# Tuning a minibinder against a PUA domain-containing protein

The target is a PUA domain-containing protein from Candidatus Bathyarchaeota, possibly just one domain of it.

Target sequence: MIMKDLQKIRAVADYQFGKNTGTKMFPDTVRIVFSKNTGKIRHIFLEDQLLATMRPTTGLFVLTIAGAQRLTHEVIPLRLWVKLVDYAEPFVAKGRSAFAKHVIDADENIRPKDEVVILDSENNVLAVGKALLSGTEMKAFTRGIAVRVRRGVTEKS

Starting 67-residue minibinder: DKEEEAKRVKAALDFSIKFFEENPEMSSPPEINFFKELRAAPEKYTLKDVINLFFHLVRKALKRLAQ

A model of the two together, with the target as the first chain:
């Protein structure tokens, strides 16, 4: 692993998920996998767990469940989080998208298209996905999808 | 089959609604209303979905009451 590449993924994490995220999320023991087609950074592993994939079109990360769990455990303050009402939790954990009416709180810095982490009331990861509303809109709206879930924590592989 | 699964789902939802209505310290009106929303379209859910939801909410309630 080249130090330049580690510095790059840490810088992108700081930009996307907040100040000081990169060093916490990506220790120097991570394994970086490159795209054979473009030579660009593609996957980041820690201890053989895939944490994140870098999107080629935006250069930003999408998170695995394991990556989101590490983010929520290691980074203070956490950014880009969404919290749901208790009764919506099992359905979102299985991969169903989160409706705005079920959001009880959200990071107000969320913008549409952001990668977000959906949490239960104890800050356990329920799911990861793409915000369709801003953080302010998620808290205010009673209709529509707030987060298009890409993967729920109990979803079968 | 789907018709038999829907019958079981209906029964589980009816039980869940009755349970929480009879134990008001363990639920809230939004939770009971959510079970009623599921009951209006039971074919969209499995028996496992309903059982998991029921015990999820019971566990949360018992944790709250123990504090």
């Amino acid at each position: 692993m080249i130090m330049k590449d580690l510095q790059k993924i840490r810088a992108v994490a700081d930009y996307q998920f907040g100040k000081n995220t990169g060093t916490k999320m990506f220790p120097d023991t991570v394994r970086i996998v490159f795209s054979k087609n473009t030579g660009k950074i593609r996957h980041i592993f820690l201890e053989d767990q895939l944490l994140a994939t870098m999107r080629p079109t935006t250069g930003l990360f999408v998170l695995t469940i394991a990556g989101a769990q590490r983010l929520t455990h290691e980074v203070i303050p956490l950014r880009l989080w969404v919290k749901l009402v208790d009764y919506a939790e099992p359905f979102v954990a299985k991969g169903r998208s989160a409706f705005a009416k079920h959001v009880i709180d959200a990071d107000e810095n969320i913008r549409p298209k952001d990668e977000v982490v959906i949490l239960d009331s104890e800050n356990n990861v329920l799911a990861v996905g793409k915000a369709l509303l801003s953080g302010t809109e998620m808290k205010a709206f009673t209709r529509g999808i707030a987060v298009r879930v890409r993967r729920g924590v109990t979803e079968k592989s | 089959d789907k018709e038999e699964e829907a019958k079981r789902v209906k029964a589980a939802l009816d039980f869940s609604i009755k349970f929480f209505e009879e134990n008001p310290e363990m639920s809230s009106p939004p939770e009971i209303n959510f079970f009623k929303e599921l009951r209006a379209a039971p074919e969209k859910y499995t028996l496992k979905d309903v059982i998991n939801l029921f015990f999820h909410l019971v566990r949360k309630a018992l944790k709250r009451l123990a504090q």

The site centres on a target helix whose hydrophobic Tyr87, Pro90 and Phe91 lie beside acidic Asp86 and Glu89. Binder Phe34, Tyr45, Leu53, His56 and Leu57 cover this patch. Around it, binder Glu37 pairs with target Lys101, Asp49 with target Lys94, Lys60 with target Asp86 and Glu89, and Lys63 with target Glu122.

All structures and outcomes here are computed, not measured. Each design mutates the best one so far, the incumbent, and is compared with it.

## 1. M26L and E31M

M26L with E31M comes out ahead in the prediction and becomes the incumbent. On binder helix 2, Glu31 holds a negative charge near target Asp86, whereas Met31 rests against target Tyr87. Trading repulsion for nonpolar contact is the likely benefit, since loop position 26 makes no lasting contact, but neither mutation is tested alone. Binder Pro30 also gains target Tyr87, while Lys60 loses its salt bridge to target Asp86.

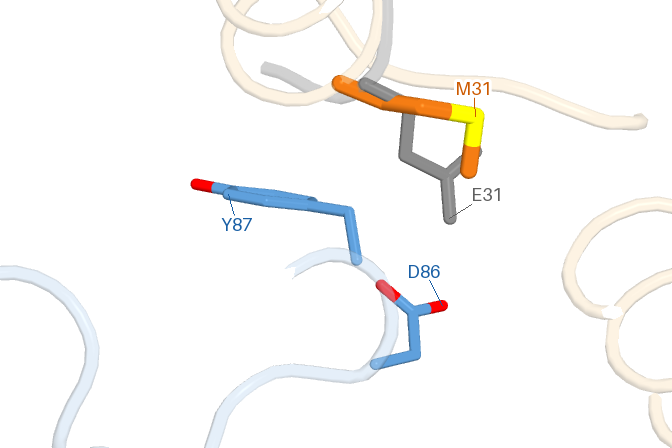
E31M, with the old side chain gray, the new one orange, and target Asp86 and Tyr87 blue. Each close-up shows one of several predicted models, with close polar atoms joined by dashes; the text follows the consensus of the predictions, so the two can differ.

## 2. E37Q and D49Q

Predicted binding is sharply reduced by E37Q plus D49Q. The original acids, on helices 2 and 3, form salt bridges with target Lys101 and Lys94. Binder Gln37 only grazes its lysine, and Gln49 has no stable partner. Amides can hydrogen bond but carry no charge, so at least one ion pair probably matters.

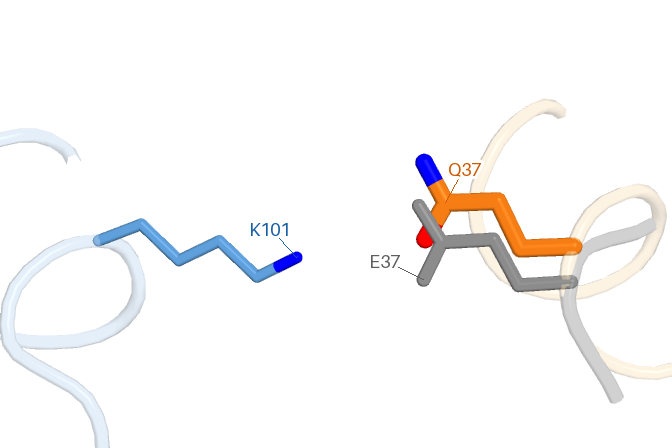
E37Q beside target Lys101.

## 3. L26K and M31L

L26K and M31L leave predicted binding essentially unchanged and are not kept. Binder position 26 stays out of the interface, and Leu31 meets target Tyr87 as methionine does. Either nonpolar side chain seems to serve.

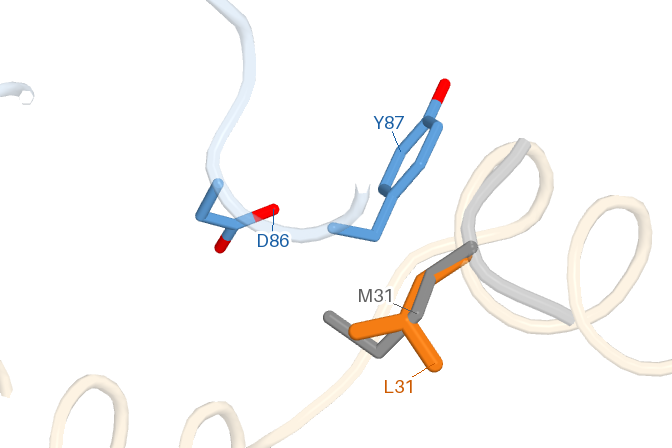
M31L with target Asp86 and Tyr87.

## 4. L57E and K63R

L57E with K63R is predicted to bind far worse. In the incumbent's helix 3, Leu57 lies against target Asp86 and Tyr87, and Lys63 pairs with target Glu122. The variant cannot be placed reliably, so its contacts are unknown. Arginine preserves the charge, making the new acid beside target Asp86 the stronger suspect.

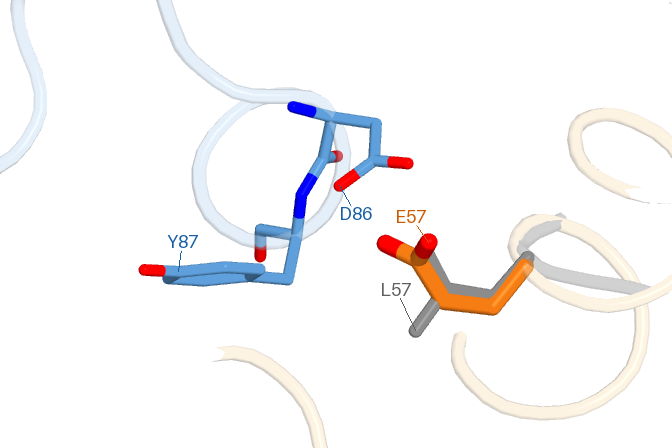
L57E overlaid on the earlier pose, near target Asp86 and Tyr87.

## 5. F34V and L53W

Together, F34V and L53W fall far behind in the prediction. Binder Phe34 on helix 2 and Leu53 on helix 3 both touch target Tyr87 and Phe91, with the leucine also reaching target Pro90. Shrinking one while enlarging the other plausibly spoils the fit, and no dependable binding mode emerges.

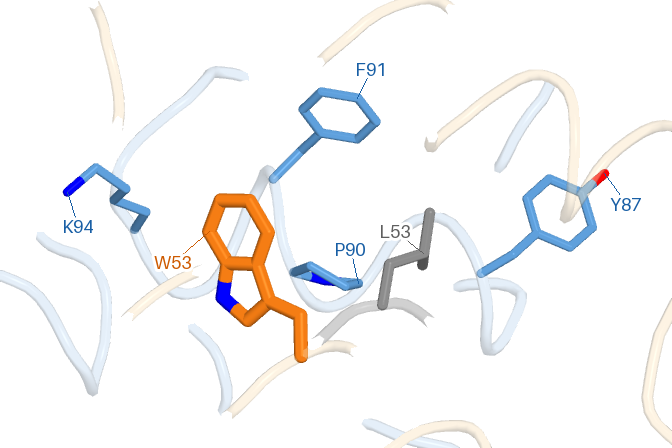
L53W among target Tyr87, Pro90, Phe91 and Lys94.

## 6. L38W and D49E

L38W plus D49E is expected to reduce affinity greatly. Binder Leu38, on helix 2, only brushes target Phe91, while Asp49 pairs with target Lys94. Tryptophan may crowd the interface, or the longer acid may misalign the salt bridge. The variant's placement is too uncertain to tell.

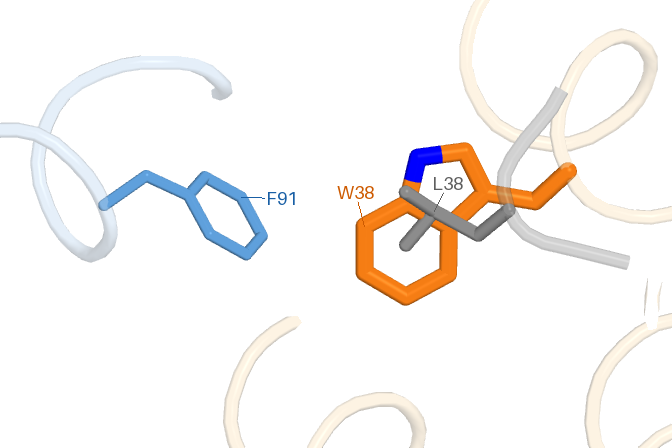
L38W next to target Phe91.

## 7. F34L, L53F and R64K

The combination of F34L, L53F and R64K is predicted to be very harmful. Binder Arg64 on helix 3 scarcely reaches target Asp86, so suspicion falls on the exchange of leucine and phenylalanine over target Tyr87 and Phe91. The pair keeps its overall hydrophobicity, yet no convincing complex forms, suggesting that shape matters.

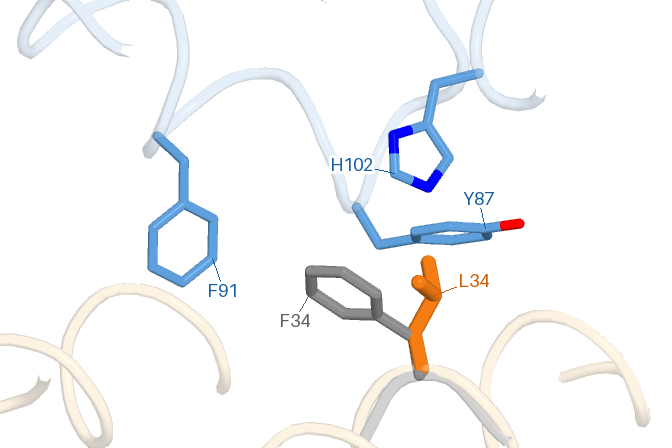
F34L laid onto the earlier pose, with target Tyr87, Phe91 and His102.

## 8. E37N, L53H and R59V

With E37N, L53H and R59V, predicted binding drops steeply. The variant has no trustworthy pose, but asparagine removes the charge facing target Lys101, and histidine brings a polar ring to the hydrophobic patch. Either could be responsible. Binder Arg59 has no regular contact to lose.

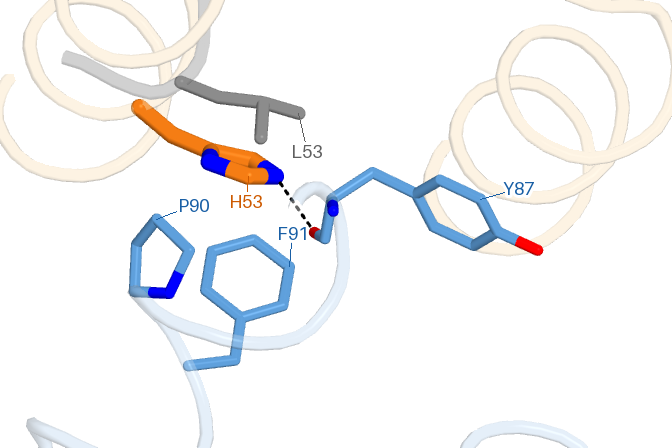
L53H with target Tyr87, Pro90 and Phe91.

## 9. D49W and K60H

D49W and K60H come out far behind in the prediction. In the incumbent, Asp49 pairs with target Lys94, and Lys60 engages target Asp86, Glu89 and Ser121. The variant moves to another surface, with Trp49 against target Gln7, Lys8 and Ala11, and His60 against target Tyr15, Thr58 and Leu60. The original charges may help specify where helix 3 sits.

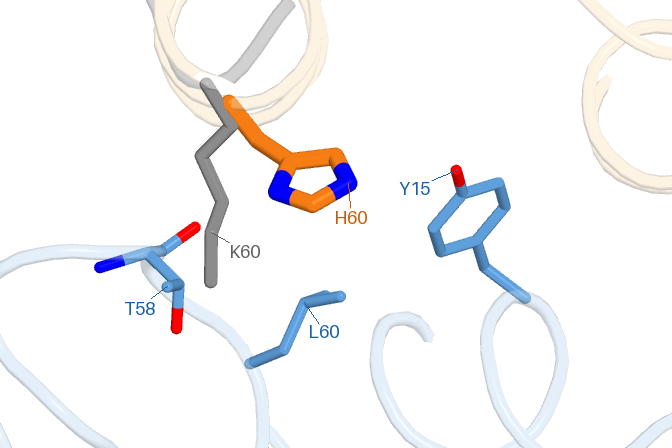
K60H with target Tyr15, Thr58 and Leu60, the old binder superposed on the new pose.

## 10. F15W, E21K and E25K

F15W, E21K and E25K are predicted to be harmless but bring no gain, so the incumbent stays. These positions in binder helix 1 and the following loop form no persistent target contact before or after, which probably explains why even charge reversals are tolerated.

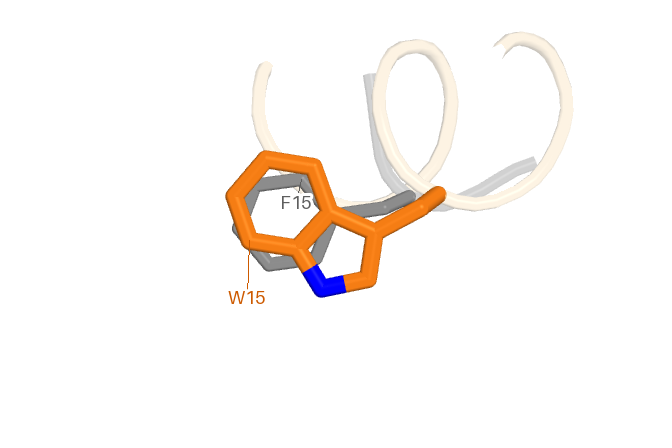
F15W, with no target residue near enough to draw.

## 11. L53W and R64N

Predicted binding is much reduced with L53W and R64N. As in design 5, tryptophan replaces the leucine nestled against target Tyr87, Pro90 and Phe91, and the docking becomes uncertain. Binder Arg64 is only marginally involved, so excess bulk at position 53 is the simplest reading.

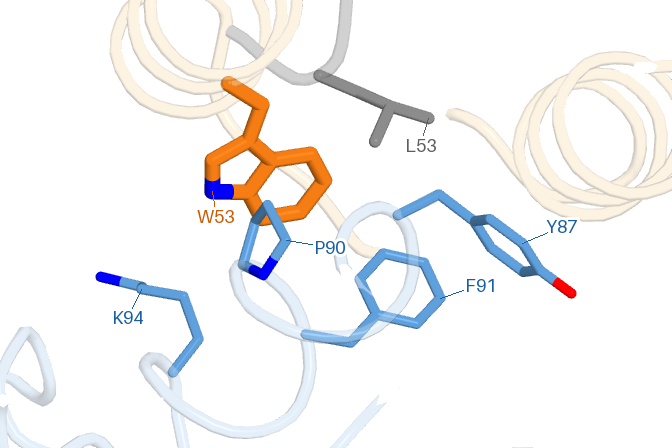
L53W shown with target Tyr87, Pro90, Phe91 and Lys94.

## 12. F15W, K18N and L53I

The design carrying F15W, K18N and L53I is predicted to bind much worse. It finds no reliable placement, although neither helix 1 position has a stable target contact in the incumbent and F15W is tolerated in design 10. Isoleucine branches closer to the backbone than leucine and may fit the hydrophobic patch poorly. K18N could also weaken its own helix.

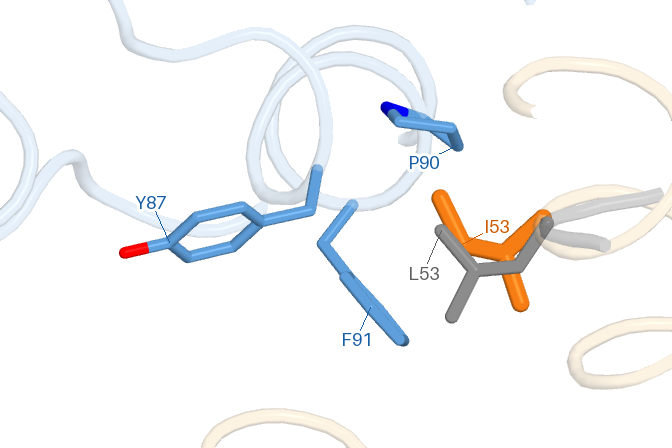
L53I beside target Tyr87, Pro90 and Phe91.

## 13. P30I and M31W

P30I with M31W comes out about level in the prediction and is not carried forward. Binder Ile30 keeps proline's contact with target Tyr87, while Trp31 shifts from that ring to touch and hydrogen bond with target Asp86. Binder Lys44 and Asp49 pick up target Arg96, but Leu53 loses target Pro90. New contacts need not add up to a net gain.

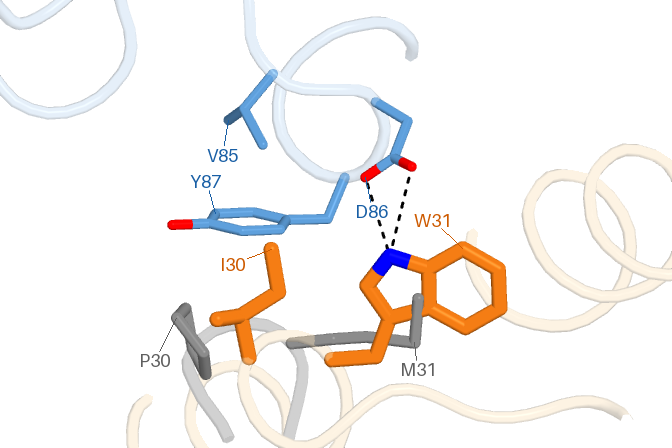
M31W and P30I with target Val85, Asp86 and Tyr87.

## 14. F34I and L57H

A large loss of affinity is expected from F34I plus L57H. Both original residues lean on target Tyr87. The variant, whose position is unresolved, gives up an aromatic ring at 34 and adds polarity at 57, and either change could undermine that packing.

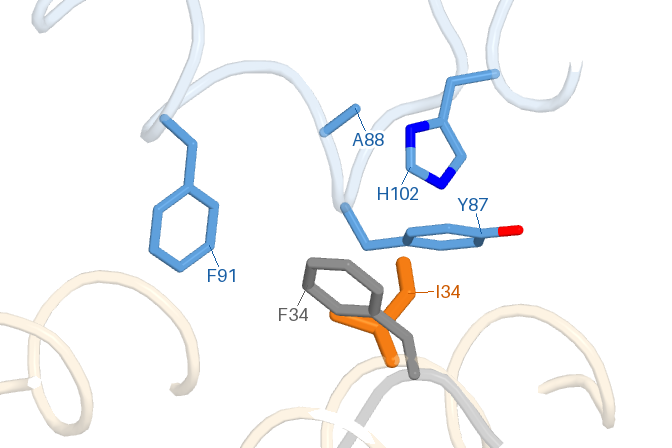
F34I mapped onto the earlier pose, with target Tyr87, Ala88, Phe91 and His102.

## 15. L57Y and K63A

L57Y and K63A are predicted to be strongly harmful. Tyrosine may be too large for leucine's place against target Asp86 and Tyr87, and alanine cannot keep the salt bridge to target Glu122. No credible complex is available to distinguish these explanations.

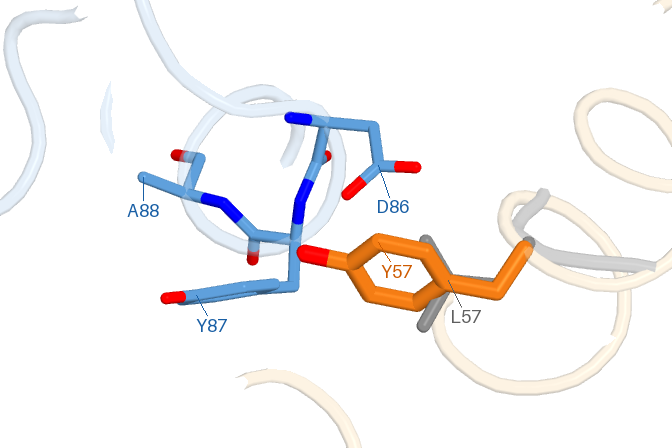
L57Y superposed on the earlier pose, near target Asp86, Tyr87 and Ala88.

## 16. D1N, F34Y and L57I

Predicted binding is improved by D1N, F34Y and L57I, and all three enter the incumbent. Binder Tyr34 keeps target Tyr87 and trades target Phe91 for His102. Ile57 stays on target Tyr87 but leaves Asp86, and position 1 remains uninvolved.

Elsewhere, binder Lys44 and Tyr45 gain target Arg96, and Asp49 regains target Phe91. Binder Pro30 and Leu53 lose target Tyr87, and the leucine also leaves target Phe91. Keeping a ring at 34 and a compact aliphatic group at 57 may allow this resettling, though no single mutation can be credited.

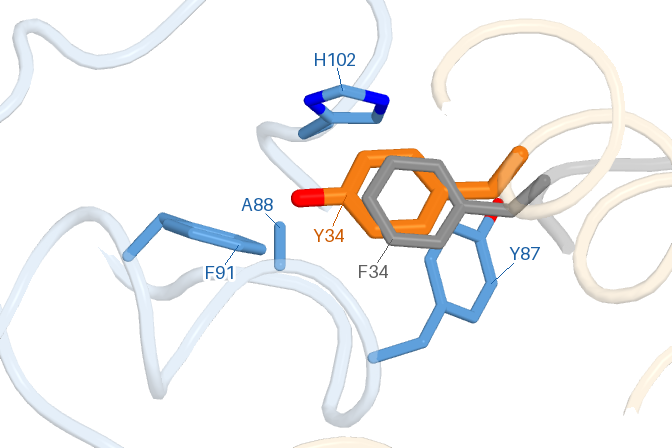
F34Y with target Tyr87, Ala88, Phe91 and His102.

## 17. R8K and F35M

R8K with F35M is expected to enhance affinity, and both are kept. Neither position, on binder helices 1 and 2 respectively, holds a target contact before or after, and binder Leu38 slips off target Phe91. The contacts do not explain this gain.

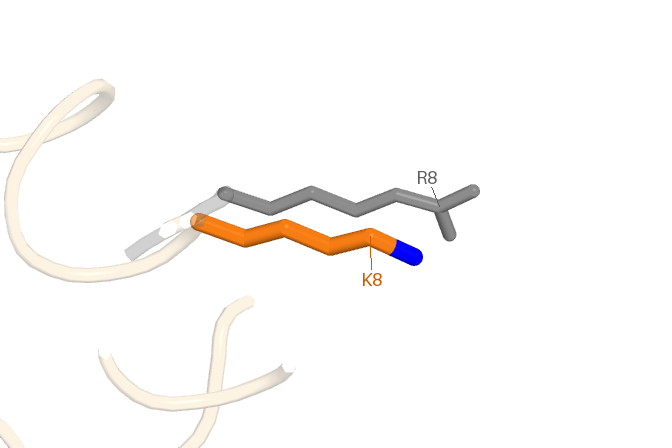
R8K, with no target residue within drawing range.

## What this target wants from a binder

Design 17 is the overall best. It carries D1N, R8K, M26L, E31M, F34Y, F35M and L57I, and comes out far ahead of the start in the prediction, with a confidently modelled interface.

Final sequence: NKEEEAKKVKAALDFSIKFFEENPELSSPPMINYMKELRAAPEKYTLKDVINLFFHIVRKALKRLAQ

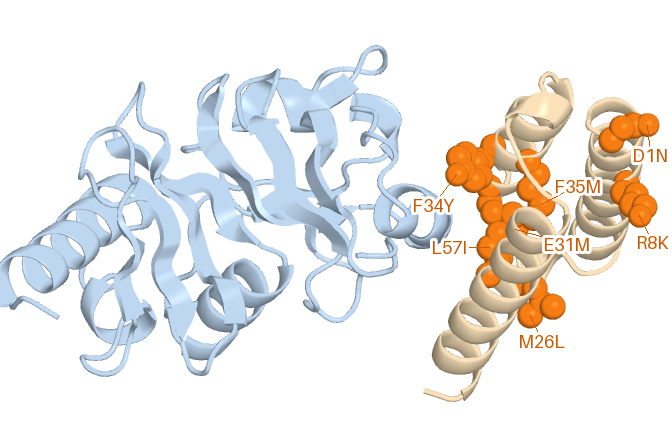
The final complex, with the target pale blue, the binder pale orange, and side chains that differ from the start as orange spheres.

The predictions favor a closely fitted hydrophobic centre. Binder Pro30, Met31, Tyr34 and Ile57 surround target Tyr87, Leu53 and His56 cover target Pro90, and Tyr45 lies against target Phe91 and Arg96. Position 31 accepts methionine, leucine or tryptophan. Position 34 appears to need phenylalanine or tyrosine, 57 leucine or isoleucine, and 53 leucine itself.

They also favor complementary charges at the rim. Binder acids at 37 and 49 face target Lys101 and Lys94, while binder Lys60, Lys63 and Arg64 meet the target's acidic cluster of Asp86, Glu89 and Glu122.

Because mutations always come in groups here, these preferences are inferences. They argue against placing an acid beside target Asp86, removing the rim's salt bridges, dropping the ring at 34, or putting bulky or polar side chains at 53 and 57.